Designing a minibinder against a DUF4186 domain-containing protein

This site on a DUF4186 domain-containing protein posed a problem of mixed chemistry. Its helices presented aromatic rings, isoleucines and methionines among acidic, basic and amide side chains, so a binder had to cover nonpolar surface while accommodating the polar groups beside it.

Target sequence: MSDYRKYKEIYKKLIKSKFRAKFQLNKQNKEYINDKGIDKIQTHAFEFLNTRIKPDFIKNDGKQTYMKGHPVFIAQHATATCCRECIEKWHDFPKNRELNDKEIEYLVGPIMFWINIQMMD

Starting minibinder, 90 residues: MSIVDKLAKKVVKSIKKNLKKIVEKFKGGPKYKKLEDAANNKELKQIVKDSLFKNVIDLLLKGKISDEQAEKTVEKAKELLKEKYKIELE

In silico complex, binder last:
């Protein structure tokens, strides 16, 4: 799939849901990102997905990602990468098995795209 | 100059503005804060790529350009970034 089609698909999904379109980074979030640097934020995204999302079973899956705090948590809600149910529904990765490294890498893409868009505003 | 050529130049100009805004606030960032800095920085290059697609797809979804024009504009903008700033996206 070409990058153009991939970005178009992601962007259309970001604006499709009224619930998810409401997520925004506030002033404190942007200050945190500027302080840590975008490279560190990407590292955090990989860490959060690998520790909190990757396992084949997650107790209270629908509540796994906090709605506030770290900017990556907010981005996960905006991109439907916040729980295994959402990931299966929006990104087509089955919830009843462990995610592999390629799937984790894939999911970091929308997260960082959304964060970068927010930082451009 | 074609409409695609004009759009690609406007998109690259927007990328420069967006990148400058983000880089100015980037802690521990490069000593020089200009578009050329992205040529050798993976994270800055990704921001340039994200900005490129955001700008073009915004035009598409607002109904201002066709799907074909959007694809051609992306490709022309990539050429301009490579030729003028040594930034190879992909």
């Amino acid at each position: 799939m070409s990058d153009y089609r991939k970005y178009k698909e992601i962007y259309k999904k970001l604006i499709k849901s009224k619930f998810r379109a409401k997520f925004q980074l506030n002033k404190q979030n942007k200050e945190y990102i500027n302080d840590k640097g975008i490279d560190k934020i990407q590292t955090h995204a990989f860490e959060f997905l690998n520790t909190r999302i990757k396992p084949d079973f997650i107790k209270n899956d629908g509540k796994q990602t906090y709605m506030k705090g770290h900017p990556v948590f907010i981005a996960q809600h905006a991109t439907a990468t916040c729980c295994r149910e959402c990931i299966e529904k929006w990104h087509d990765f089955p919830k009843n098995r462990e995610l592999n490294d390629k799937e984790i890498e894939y999911l970091v893409g929308p997260i960082m795209f959304w964060i970068n868009i927010q930082m451009m505003d | 100059m074609s409409i695609v050529d004009k759009l690609a130049k406007k998109v690259v100009k927007s990328i420069k503005k967006n990148l400058k805004k983000i880089v100015e606030k980037f802690k521990g960032g490069p000593k020089y804060k200009k578009l050329e800095d992205a040529a050798n920085n993976k994270e800055l290059k990704q921001i340039v790529k994200d900005s490129l697609f955001k700008n073009v797809i915004d035009l598409l979804l607002k109904g201002k350009i066709s799907d074909e024009q959007a694809e051609k504009t992306v490709e022309k903008a990539k050429e301009l970034l490579k030729e003028k700033y040594k930034i190879e996206l992909e």

Every structure here, and every gain, loss or lack of change, was computed rather than measured.

Initially, the binder's third helix lay across target Tyr4, Tyr7, Tyr11 and Phe113. Its fourth helix also met target Tyr4, its first reached target Met119 and Met120, and a loop ran beside target Asn34 to Ile38. Each variant was made from, and compared with, the best design so far, called the parent sequence.

1. F53L, in the third helix, was predicted to weaken binding greatly. Phenylalanine had rested against target Asp3, Tyr4 and Tyr7, and leucine kept those neighbours while adding Phe113. Although some contacts formed elsewhere, the first helix lost contacts with target Met119 and Met120. A flat ring may seat the binder among the tyrosines better than a branched chain does.

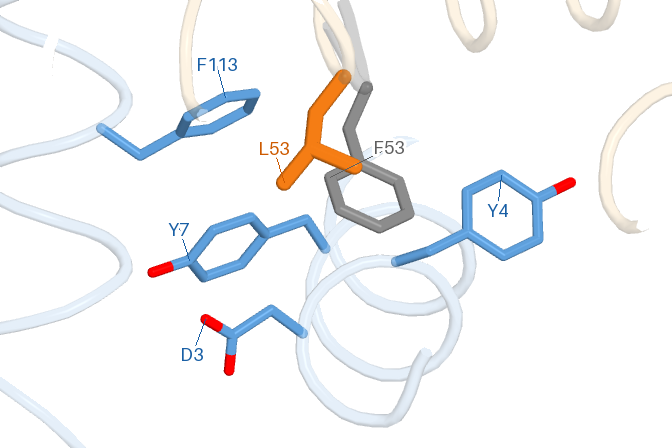
F53L is shown with target Asp3, Tyr4, Tyr7 and Phe113, with the old side chain gray, the new one orange and target residues blue. In every panel, a dashed line is a polar contact in that particular model; only those that persist from model to model count as bonds in the text.

2. E90N, at the binder's C-terminus, gave a much poorer predicted binder. The glutamate had only grazed target Asp3, and asparagine found no lasting partner. The binder shifted, separating its Ile22 from target Met119 and its Glu43 from target Asp39. So marginal a contact did not explain so large an effect.

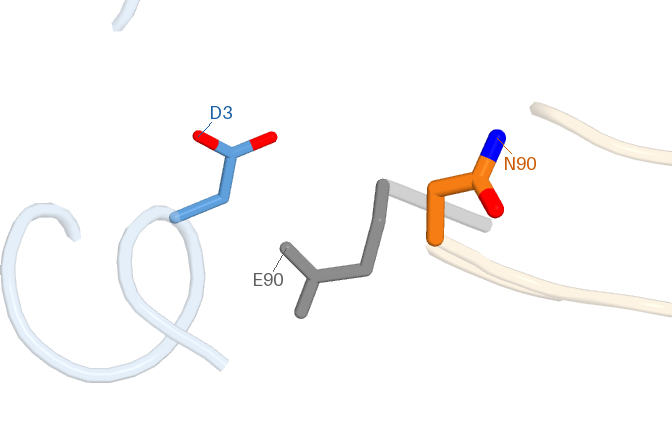
E90N is shown with target Asp3.

3. F26L in the loop and V74F in the fourth helix were together predicted to impair binding severely. Binder Phe26 had covered target Gly37 and Ile38, while Val74 had just reached target Tyr4. The variant could not be placed reliably, leaving its contacts and each mutation's share unknown.

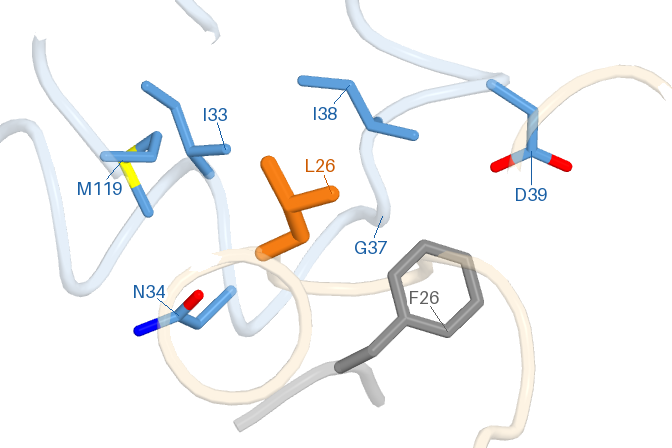
F26L is overlaid on the parent's pose, near target Asn34, Gly37, Ile38 and Met119.

4. With Q46E and L60V, both in the third helix, predicted affinity was far lower. Binder Gln46 had hydrogen-bonded to target Tyr7, and Leu60 had leaned on target Lys8. No dependable arrangement emerged for the variant, so the added charge and the shorter side chain both remained possible causes.

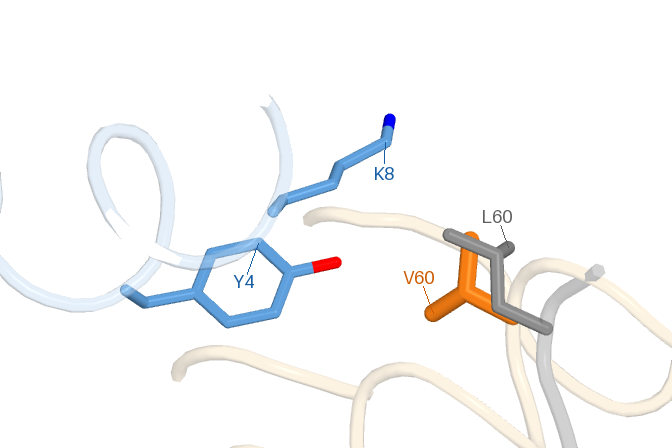
L60V is shown with target Tyr4 and Lys8.

5. The fourth-helix pair D67E and A70Y was predicted to weaken binding sharply. Binder Asp67 had made a hydrogen bond to target Tyr4 and a salt bridge to target Lys8, and the alanine had sat against the same tyrosine. Larger side chains may have crowded that ring, though the modelled complex was too uncertain to show it.

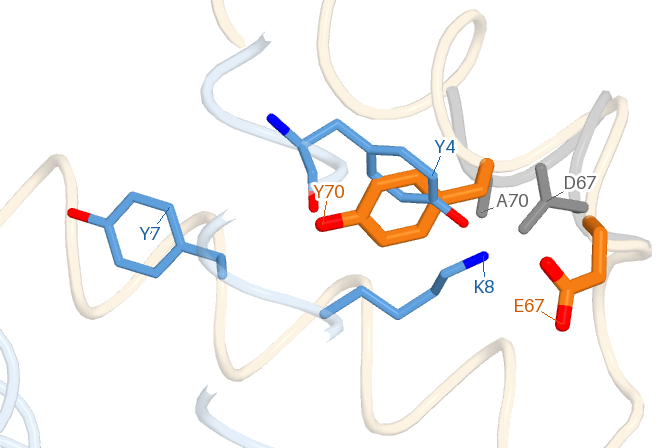
D67E and A70Y are overlaid on the parent's pose, beside target Tyr4, Tyr7 and Lys8.

6. Combining I47Q in the third helix with E90N produced a far poorer predicted binder. Isoleucine had lightly brushed target Ile38, Asn116 and Met120, and the variant had no trustworthy placement. Since E90N had been very costly alone, this said little about glutamine.

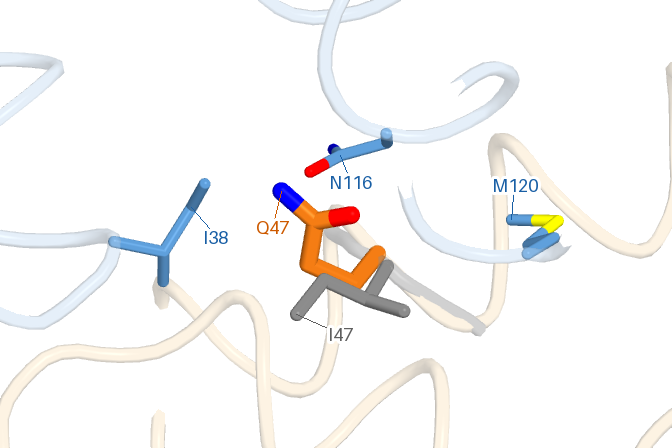
I47Q is overlaid on the parent's pose, near target Ile38, Asn116 and Met120.

7. E43T, in the third helix, was predicted to strengthen binding. Glutamate had held its negative charge close to target Asp39, whereas threonine hydrogen-bonded to that aspartate and touched target Ile38. Replacing a repelling carboxylate with a hydroxyl donor probably accounted for the gain. Elsewhere, hydrogen bonds to target Tyr7 disappeared, and binder Glu71 formed a salt bridge with target Arg5. This variant became the parent sequence.

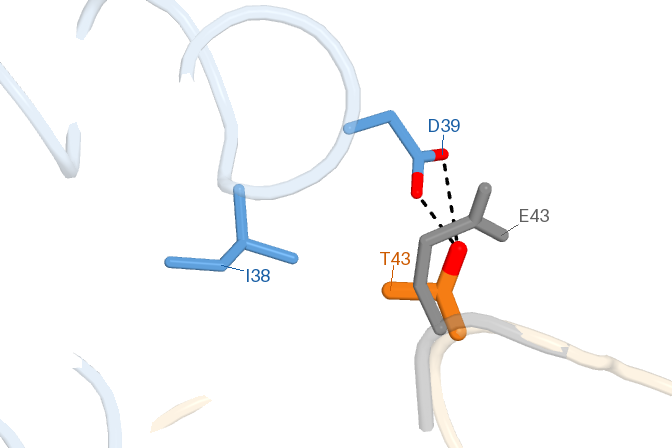
E43T is shown with target Ile38 and Asp39.

8. The variant carrying I57T and L61I, both in the third helix, was predicted to bind much more weakly. Binder Ile57 had spanned target Tyr4, Tyr7, Lys8 and Tyr11, while threonine only touched Tyr11 and hydrogen-bonded to Tyr4. Binder position 61 exchanged target Lys12 for Tyr11 and kept Ile15. Lost nonpolar coverage at position 57 was a plausible cause, but neither mutation was tried alone.

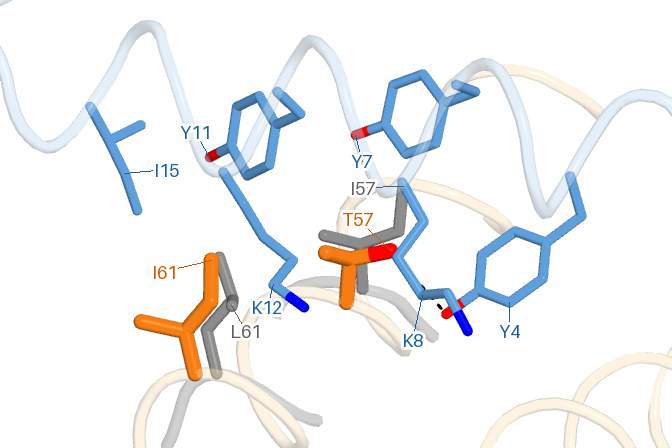
I57T and L61I are shown with target Tyr4, Tyr7, Lys8, Tyr11, Lys12 and Ile15.

9. F53L with D58E, also in the third helix, was predicted to impair binding. Leucine kept target Tyr4 and Tyr7 but lost Asp3 and Phe113, which phenylalanine reached in this parent. Either acid at binder position 58 merely skimmed target Tyr11. Given the earlier result for F53L alone, removing the ring was the likelier cause.

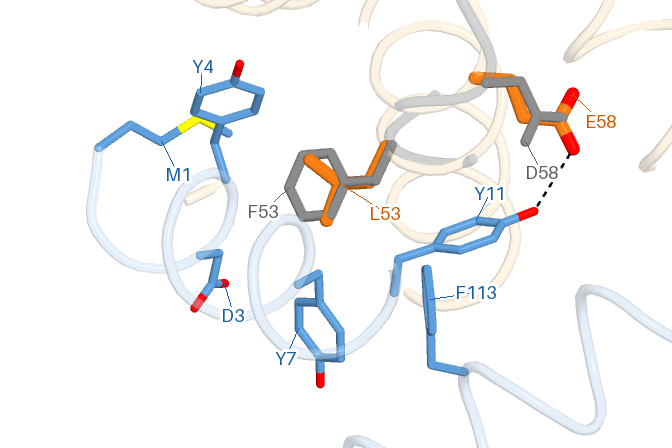
F53L and D58E are shown with target Asp3, Tyr4, Tyr7, Tyr11 and Phe113.

10. With K27H in the loop and D58W in the third helix, predicted affinity was lower. Histidine preserved the backbone hydrogen bond to target Asn34, and tryptophan settled against target Tyr11. However, binder Ile57 lost that tyrosine, and Thr43 lost target Ile38. The bulky indole may simply have displaced an existing contact, although its effect was not isolated.

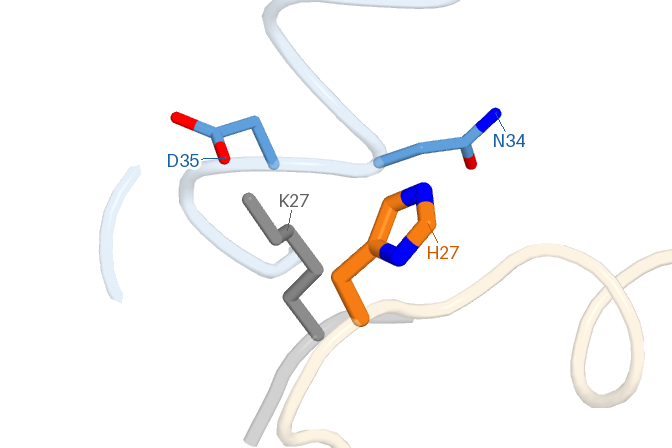
K27H is shown with target Asn34 and Asp35.

11. K49Y, in the third helix, was predicted to weaken binding substantially. Lysine had formed a salt bridge with target Asp3. Tyrosine offered a hydrogen bond instead and reached target Tyr7, while binder Val56 and Ile57 came away from target Tyr4. A neutral donor apparently could not replace the charge pair.

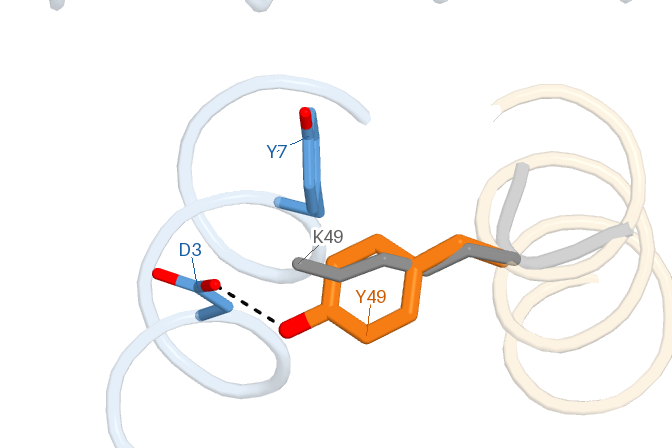
K49Y is shown with target Asp3 and Tyr7.

12. N18D in the first helix and D50F in the third yielded a better predicted binder. Position 18 stayed against target Met120. At position 50, phenylalanine gave up aspartate's hydrogen bond to target Asn116 but still lay against Phe113 and Asn116, and extended to Tyr7 and Met112. Covering this largely nonpolar patch with a ring seemed the likelier source of the gain, though the mutations were only tested together. Both entered the parent sequence.

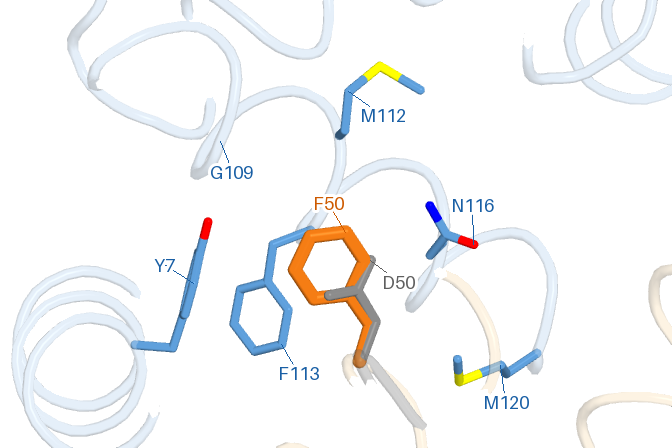
D50F is shown with target Tyr7, Met112, Phe113 and Asn116.

13. E71Q, in the fourth helix, left predicted affinity about the same. The salt bridge with target Arg5 became a hydrogen bond, and contacts with target Met1 and Tyr4 fell away. This charge pair appeared dispensable, perhaps because an amide could still engage the arginine. The parent sequence kept glutamate.

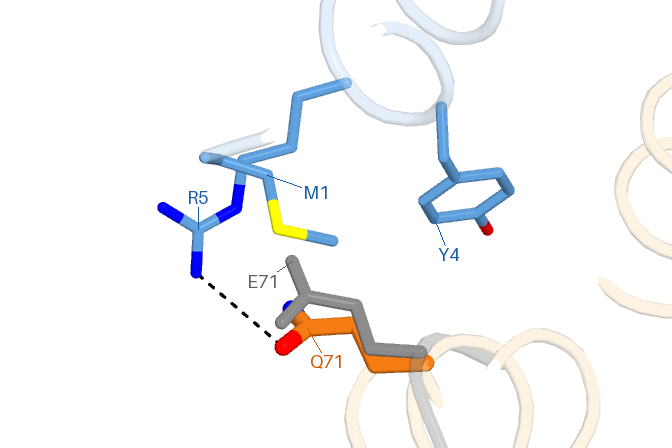
E71Q is shown with target Met1, Tyr4 and Arg5.

14. F26Q in the loop and K54Y in the third helix were predicted to improve binding. Glutamine kept phenylalanine's contact with target Ile38, hydrogen-bonded to its backbone and reached Asn34 and Gly37. Nearby, binder Gly28 gained a backbone hydrogen bond with target Asp35. Where lysine had touched only target Ile117, tyrosine also met Tyr11 and Phe113. An amide facing available backbone and a ring facing aromatics could each have helped, and both were carried into the parent sequence.

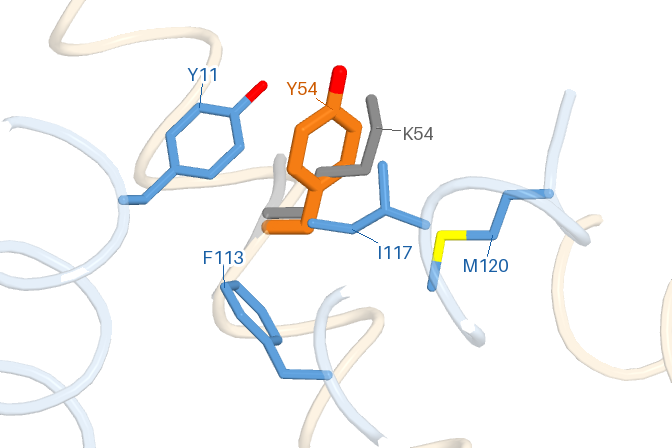
K54Y is shown with target Tyr11, Phe113, Ile117 and Met120.

15. K34N, in a binder loop, and A70G, in the fourth helix, made no appreciable difference to predicted binding. Binder position 34 had no persistent contact in either form, and glycine, like alanine, scarcely reached target Tyr4. That fitted minor roles for both side chains, and neither mutation was kept.

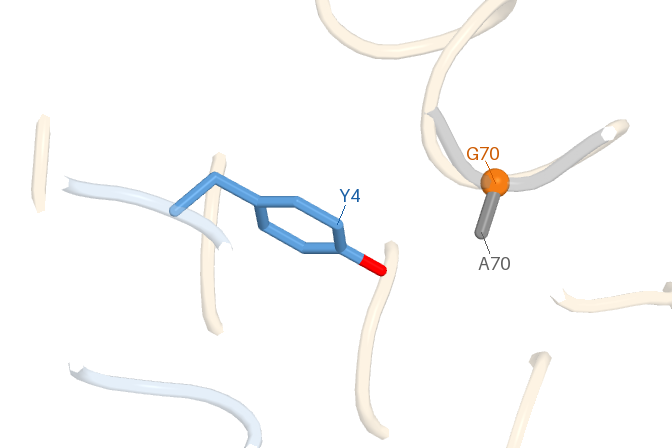
A70G is shown with target Tyr4.

16. The variant with K10E and K21G, both in the first helix, was predicted to bind about as tightly as the parent sequence. Position 10 made no stable contact before or after. Glycine removed the lysine's contact with target Met120, including a hydrogen bond to its backbone, which suggested that this interaction contributed little. The parent sequence was retained.

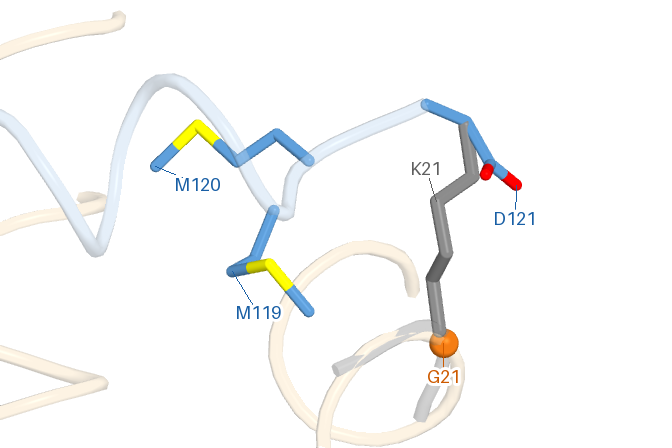
K21G is shown with target Met119, Met120 and Asp121.

17. V74F alone, in the fourth helix, was predicted to weaken binding. Both side chains touched target Met1 and Tyr4, so the ring found no new partner, and binder Gly28 lost its backbone hydrogen bond to target Asp35. Extra bulk may have nudged the binder, but the local contacts gave no clear explanation.

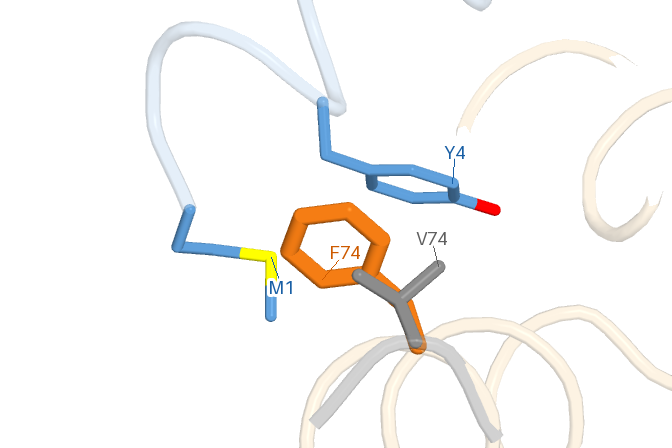
V74F is shown with target Met1 and Tyr4.

The best design was variant 14, which carried N18D, F26Q, E43T, D50F and K54Y. It was a far better predicted binder than the starting design, with a confidently modelled interface.

Final sequence: MSIVDKLAKKVVKSIKKDLKKIVEKQKGGPKYKKLEDAANNKTLKQIVKFSLFYNVIDLLLKGKISDEQAEKTVEKAKELLKEKYKIELE

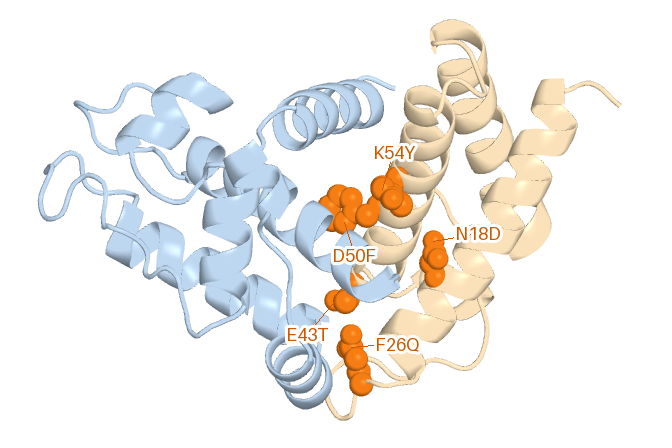
The whole final complex is shown with the target pale blue, the binder pale orange and side chains that differ from the start as orange spheres.

The predictions favored a third helix with an aromatic and aliphatic face: binder Phe50, Phe53, Tyr54 and Ile57 covering target Tyr4, Tyr7, Tyr11, Met112, Phe113 and Ile117. Around that core, they favored matched polar groups, with a positive charge at position 49 for target Asp3, a small neutral donor at 43 for target Asp39, and a loop with Gln26 hydrogen-bonding along the backbone of target Asn34, Asp35 and Ile38. The preferences at binder positions 43, 49 and 53 rested on single mutations, while those at 26, 50, 54 and 57 were inferred from pairs.

They disfavored an acid beside target Asp39, leucine at binder position 53, phenylalanine at 74 and, for unclear reasons, asparagine at 90. Paired mutations also cautioned against a small polar residue at 57 and added bulk at 67 and 70, beside target Tyr4.